The starting design is a helical minibinder of 91 residues, modelled with its second and third helices lying across the strands of its target, holo-[acyl-carrier-protein] synthase from Gammaproteobacteria.

Target sequence: MVLSIGTDIVDVKRIEKIIERRGERFGKRILSPDEMIEWHEKNSSPAFLAKRFAAKEAISKALGTGIGKHVSFQNIIIGNEANGAPKASLKHGADKEMRKFGASKLLLSISDEREYALAFAVLSK

Starting binder sequence: GLLKLYREELKKFEEEILKKVDAAANEDNPEDAKADVFNEAMEFFAKLLQRAGDHEERMKELMEFATDVMRKIVKKIAELEREREEEEDDS

Here is the predicted structure of the unmutated complex.
């Protein structure tokens, strides 16, 4: 049973300009340490960062909070299943908010698009 | 599979929502109009996901289709904005 959904859309060129201005500090704000390693392995791709940003924003919206006081970017870790599908792991504030919803599943879809990163998250029982 | 059961409904929605993008791009406040189109798409897919039940694979298929439709919306808006900017530069 679907309990909540969230979406986010990010212009990759906007992310690229922020990276040019702020450097790795912006990436460190969005990505976990393990995700930072992945990002550097992909030559610090703006598209990679945009996808993770959009995914974490979409998840926080599905949780009903957005990124802020209760749910941070670091509370949400994006990885992949063996088949390549995106998967999210929730920690601390994000995990707490998911339990408050009564959700047992978090499903995630991320666009494979060069100009825009788009993510769609579903909380379900 | 599941997409075959919903194919006509999904295709009809995609066609209708893309036409609304054309209208939204021509509004005086296109950011608000774009938000309205995205909200309409979210409401449609939320209802469709509820009808699909709790079958995880069905939900994943619908989510991938929904993501693709929203991607098409974003690309169409960007194309229309570029066309408008080119017309203004020619004036």
């Amino acid at each position: 049973m679907v309990l909540s959904i969230g979406t986010d859309i990010v212009d990759v060129k906007r992310i690229e300009k922020i990276i040019e201005r702020r450097g790795e500090r912006f990436g460190k704000r969005i990505l976990s340490p393990d995700e930072m390693i992945e990002w550097h392995e992909k030559n610090s791709s703006p598209a990679f960062l945009a996808k993770r940003f959009a995914a974490k924003e979409a998840i926080s919206k599905a949780l009903g909070t957005g990124i802020g006081k209760h749910v941070s970017f670091q509370n949400i870790i994006i990885g992949n299943e063996a088949n390549g599908a995106p998967k999210a792991s929730l920690k601390h504030g994000a995990d707490k908010e998911m339990r408050k919803f009564g959700a047992s599943k978090l499903l995630l879809s991320i666009s494979d698009e060069r100009e825009y990163a788009l993510a769609f998250a579903v909380l379900s029982k | 599979g599941l997409l075959k059961l919903y194919r006509e409904e999904l295709k009809k929605f995609e066609e209708e929502i893309l036409k609304k993008v054309d209208a939204a791009a021509n509004e005086d406040n296109p950011e608000d109009a774009k938000a309205d189109v995205f909200n309409e798409a979210m409401e449609f897919f939320a209802k469709l996901l509820q009808r699909a039940g709790d079958h995880e694979e069905r939900m994943k298929e619908l989510m991938e289709f929904a993501t693709d439709v929203m991607r098409k919306i974003v690309k169409k808006i960007a194309e229309l904005e570029r066309e408008r900017e080119e017309e203004e530069d020619d004036s």

On helix 2, binder F38 rests on target I9, binder M42 on target I5 and T7, and binder L49 on target F120. On helix 3, binder E56 forms a salt bridge with target K105, binder M59 and M63 cover the area around target L107, and binder T67 hydrogen-bonds to target S109. Every structure and outcome here comes from computation, and none has been measured in an experiment. Each design is compared with the parent sequence, meaning the best one found up to that point.

The first design combines F38V and D54M, and it ranks far worse. In the parent, binder F38 covers target I9, while binder D54, in the loop between the interface helices, hydrogen-bonds to the backbone of target M1. Valine has less reach than phenylalanine, and methionine lacks aspartate's carboxylate. The mutant cannot be placed reliably on the target, so its contacts are unknown, and either mutation could be responsible.

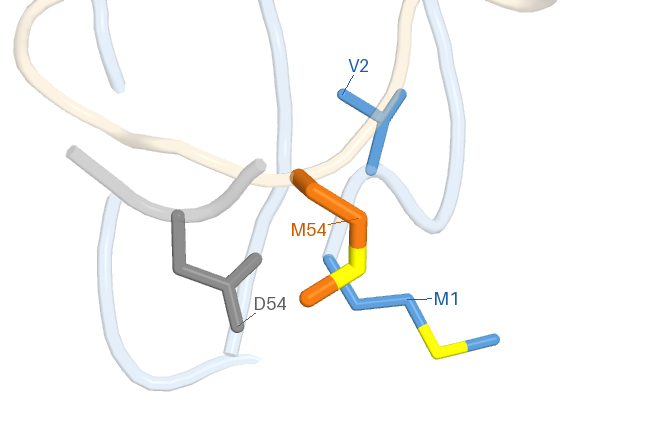
D54M beside target M1 and V2, with the old side chain in gray, the new one in orange and target residues in blue. Only one of the repeated predictions is pictured each time, with dashes for its possible hydrogen bonds; the text follows the consensus of the predictions, so the two can differ.

A46G, in helix 2, is predicted to be severely damaging. Binder A46 only grazes target I5, yet with glycine there is no dependable model of the complex. So small a contact hardly explains the loss. One possibility is that glycine's flexibility destabilizes the helix.

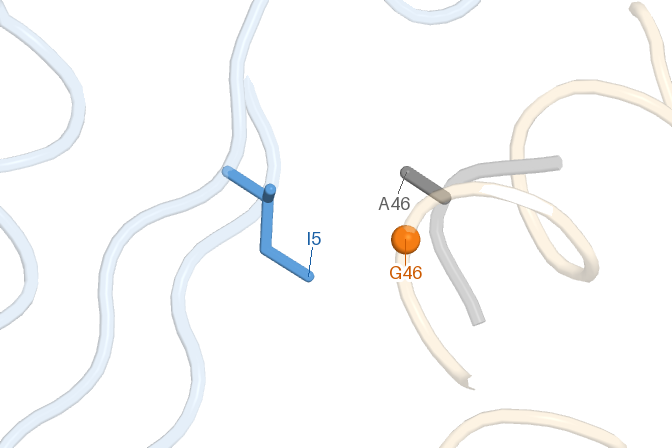
A46G next to target I5.

Together, F38G and F45D are expected to hurt greatly, and the binder's placement is again uncertain. Glycine removes the ring that lay on target I9, while aspartate puts a charge where binder F45 brushed target F120. Both lost nonpolar surface and a weakened helix 2 are plausible causes.

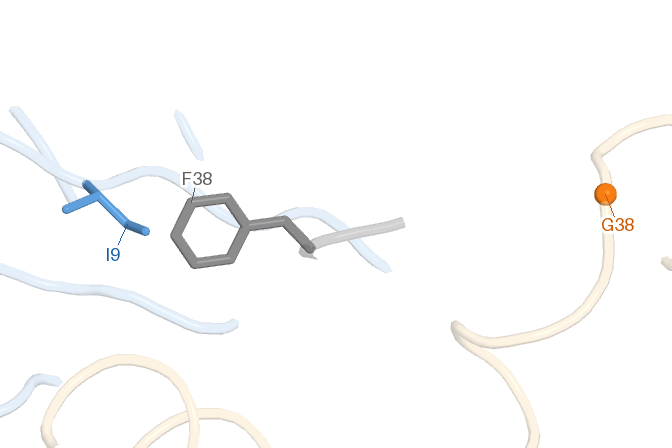
F38G near target I9, with the variant superimposed on the parent's pose.

The design carrying M42R and A46Y ranks better. Binder R42 gives up methionine's contact with target I5, but stays against target T7 and adds a hydrogen bond to it. Binder Y46 now packs against I5, which alanine scarcely reached. The pair seems to match a polar group to threonine and a ring to isoleucine, although neither mutation can be credited alone. Both enter the parent sequence.

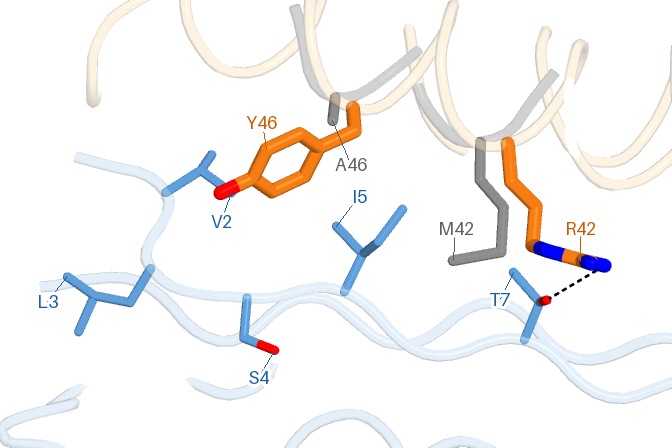
M42R and A46Y with target V2, L3, S4, I5 and T7.

E56D, early in helix 3, is predicted to be damaging. Binder D56 keeps the salt bridge to target K105 and lies against that lysine, but loses glutamate's contact with target L107. Elsewhere, binder M59 leaves target S124, and binder R71 gains a salt bridge to target E113. Since the charge is unchanged, glutamate's extra length is probably what matters.

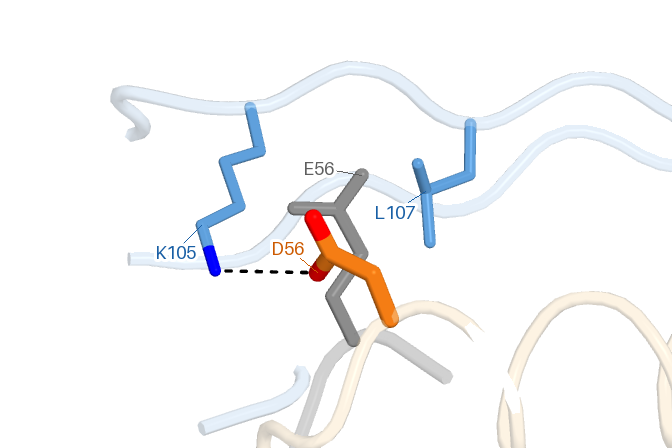
E56D alongside target K105 and L107.

With F38M, the ranking stays about the same. Methionine lies on target I9 just as the ring did, which suggests that a sizeable nonpolar side chain is enough here, aromatic or not. The parent sequence keeps F38.

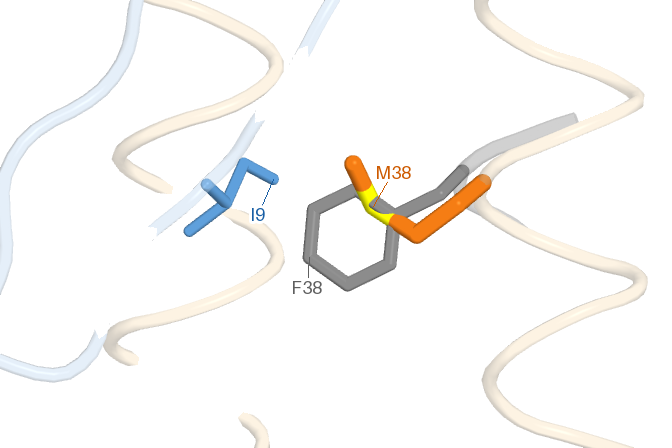
F38M beside target I9.

R42Q is predicted to be tolerated, with little change either way. Glutamine preserves both the packing and the hydrogen bond with target T7, and binder T67 picks up a contact with target L118. Arginine's positive charge therefore appears dispensable when another long polar side chain can reach the threonine. R42 stays in the parent.

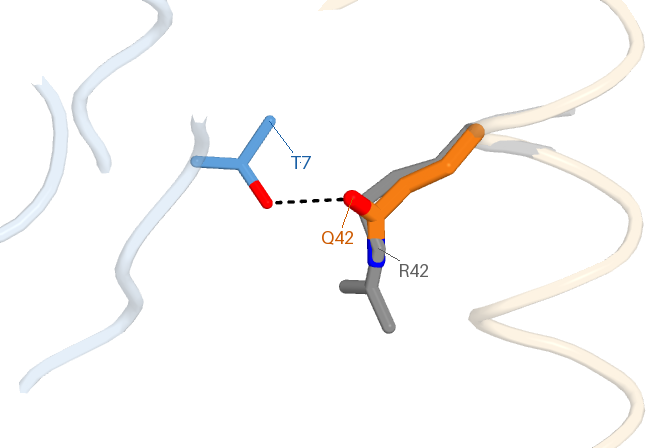
R42Q next to target T7.

Pairing L49F with K75M is expected to hurt. Binder F49 touches target V2 and V122 as well as F120, leucine's partner. On helix 3, binder K75 lay against target E113, whereas M75 lies against target Y116. Binder M59 also loses target S124. The ring may crowd its neighbors, or removing a positive charge near E113 may be costly. Either way, broader contact does not guarantee a better prediction.

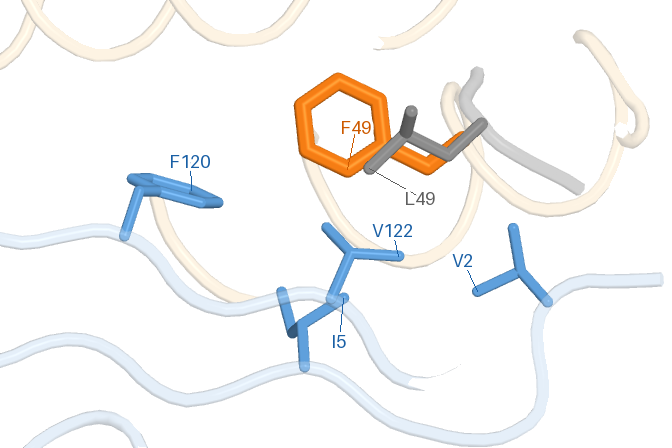
L49F among target V2, I5, F120 and V122.

A design with F45V and E64D ranks worse. Binder V45 still meets target F120, though with a smaller side chain. Binder D64 hydrogen-bonds to target S109, which E64 only skimmed. The salt bridge from binder R71 to target E113 appears, while binder M59 loses target S124. Giving up the ring at position 45 may outweigh the polar gains, but the two mutations are not separated.

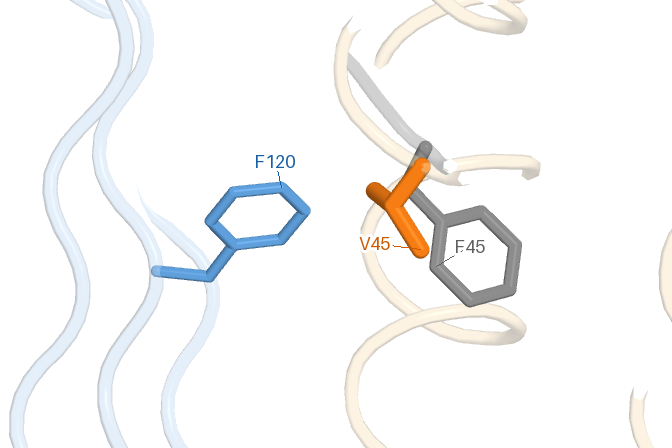
F45V against target F120.

M59L is predicted to be advantageous. In the current parent, binder M59 touches target V2, L107 and S124. Leucine keeps the nonpolar partners and lets go of the serine. Its compact, branched shape plausibly fits between V2 and L107 with less flexibility to lose than methionine has. L59 is carried forward.

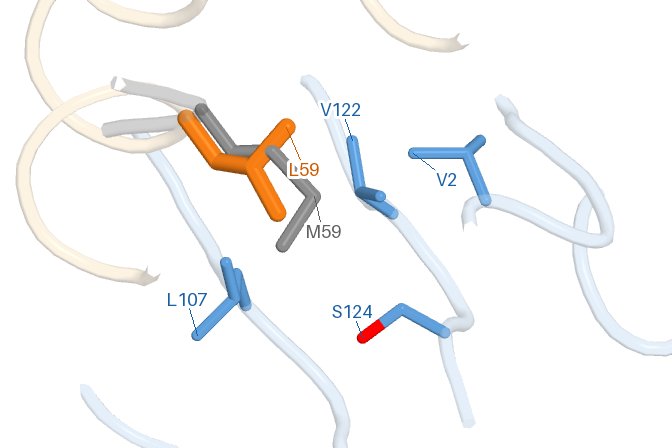
M59L with target V2, L107, V122 and S124.

Shortening a helix 2 side chain through L49A is expected to hurt. Binder L49 now spans target V2 and F120, whereas alanine reaches only V2. Binder Y46 also loses target S4, although binder M70 gains target I9. The likely cost is poorer coverage of the F120 ring.

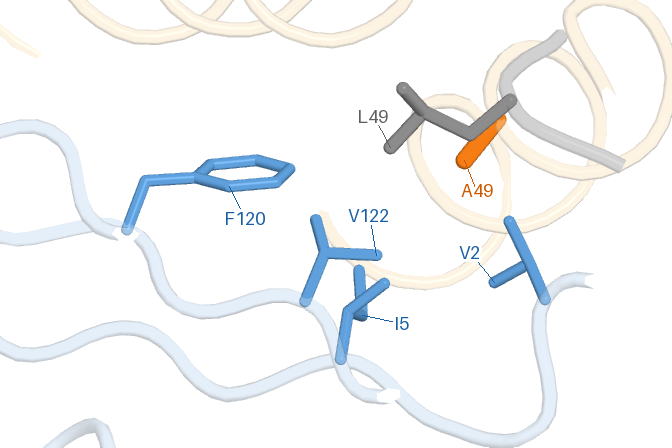
L49A near target V2, I5, F120 and V122.

The combination of L59T and M63A ranks far worse. Binder L59 sat against target V2 and L107, and binder M63 stretched over target L107, L108, S109, F120 and V122. Their smaller replacements make only glancing contact with this patch, and binder E56 slips off L107 too. Binder R71 gains its salt bridge to target E113, but shrinking both side chains probably leaves the center of the interface underfilled.

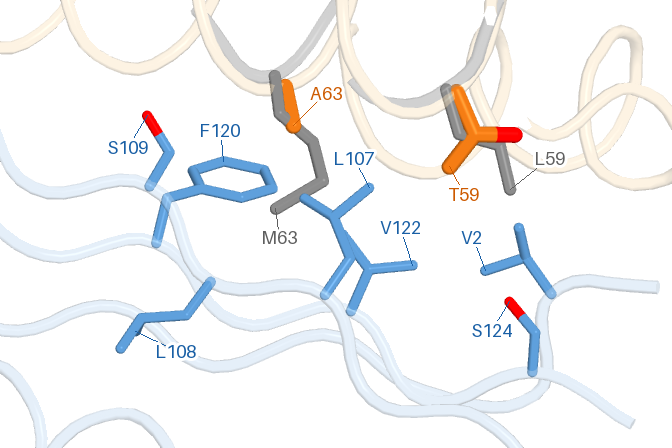
L59T and M63A facing target V2, L107, L108, S109, F120, V122 and S124.

In the binder's loop, D54T is predicted to be neutral. By this stage D54 only brushes target M1 and K105, and threonine does the same. The position seems peripheral in this parent, which retains its aspartate.

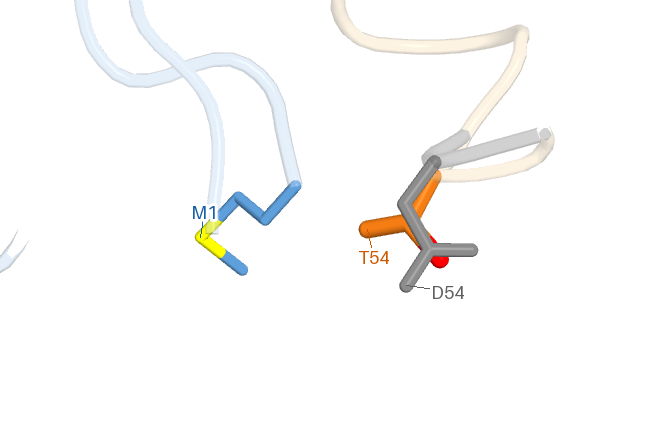
D54T beside target M1.

L59Y ranks worse than the parent sequence. Tyrosine contacts target V2 and L107 as leucine does, but binder Y46 loses its contact with target S4. The unchanged partners at position 59 offer no direct explanation. Perhaps the bulky ring fits less comfortably and shifts the neighboring helix.

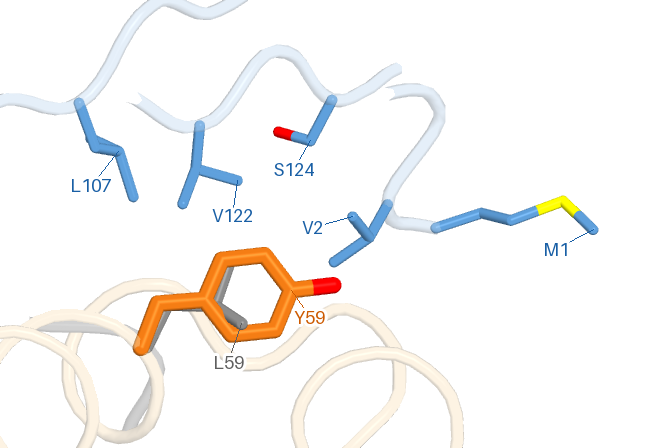
L59Y with target M1, V2, L107, V122 and S124.

F45L together with E64D is predicted to be damaging. Leucine maintains contact with target F120, binder D64 again turns a faint touch on target S109 into a hydrogen bond, and binder R71 pairs with target E113. This echoes the F45V design and could mean that F120 prefers an aromatic partner. However, both designs contain E64D, and aspartate favors helices less than glutamate does, so that mutation could equally be the cause.

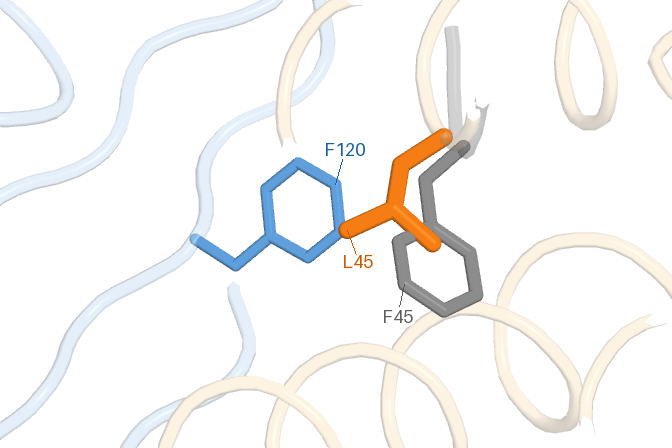
F45L against target F120.

L49V leaves the ranking essentially unchanged. Valine holds both of leucine's partners, target V2 and F120. Meanwhile binder L59 gains target V122, and binder R71 bridges to target E113. Set beside L49A, this suggests that a smaller aliphatic residue serves as long as it still reaches F120. The parent keeps L49.

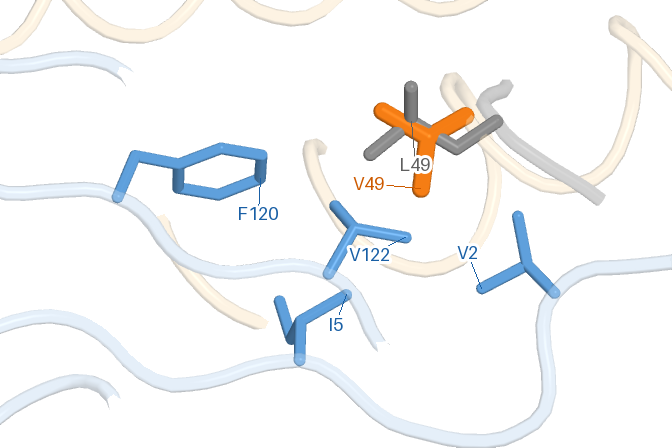
L49V among target V2, I5, F120 and V122.

Introducing N26S and M63T is expected to help, and both are carried forward. Binder position 26, in helix 1, makes no persistent target contact before or after. Binder T63 retains target F120 and V122 but gives up L107, L108 and S109. Nearby, binder T67 shifts its packing from target S111 to S109, binder R71 forms the salt bridge to target E113, and binder E56 leaves L107.

Threonine may let helix 3 settle differently while still covering nonpolar surface that alanine hardly reached. That remains an inference, because the alanine design also changed L59, and N26S could act here through the binder's fold. The R71 salt bridge is not a sufficient explanation, since it also appears in designs that rank worse.

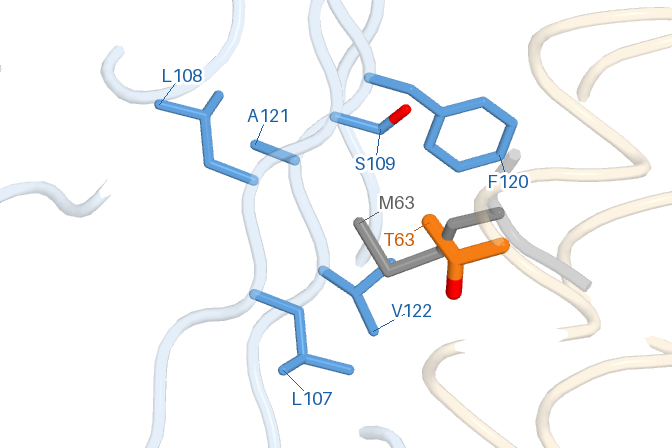
M63T facing target L107, L108, S109, F120, A121 and V122.

This last design is the best overall. It carries N26S, M42R, A46Y, M59L and M63T, ranks far better than the starting design, and has a confidently predicted interface.

Final binder sequence: GLLKLYREELKKFEEEILKKVDAAASEDNPEDAKADVFNEAREFFYKLLQRAGDHEERLKELTEFATDVMRKIVKKIAELEREREEEEDDS

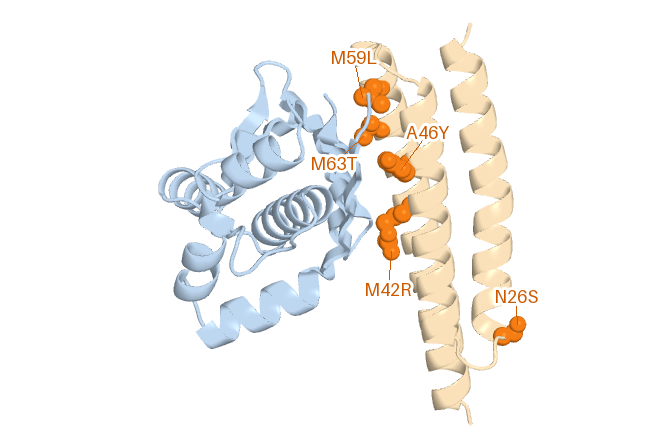
The final complex, with the target in pale blue, the binder in pale orange and side chains that differ from the start as orange spheres.

Against this target, the predictions favor two helices that cover the nonpolar face of the strands with side chains of suitable size. On helix 2, binder position 38 takes phenylalanine or methionine against target I9, and position 49 takes leucine or valine against target F120. A long hydrogen-bonding residue at binder position 42, arginine or glutamine, suits target T7, accompanied by binder Y46 over target V2, S4 and I5. Binder F45 is the safest choice beside F120, although it is never varied alone.

On helix 3, the predictions favor glutamate at position 56 for target K105, and leucine at 59 for target V2 and L107. Threonine at 63, tested together with N26S, covers target F120 and V122. Farther along, binder T67 hydrogen-bonds to target S109, binder R71 pairs with target E113, and binder V74 rests on target I9, Y116 and L118, though no mutation tests these positions.

The predictions argue against glycine in helix 2, alanine at binder position 49, aspartate at 56 and tyrosine at 59. With less certainty about the individual mutations, they also disfavor small residues at 38, a charge at 45 and shrinking 59 and 63 together. An added hydrogen bond or salt bridge is not enough to improve a design, and the modelled interface appears to depend more on how well its nonpolar side chains fit.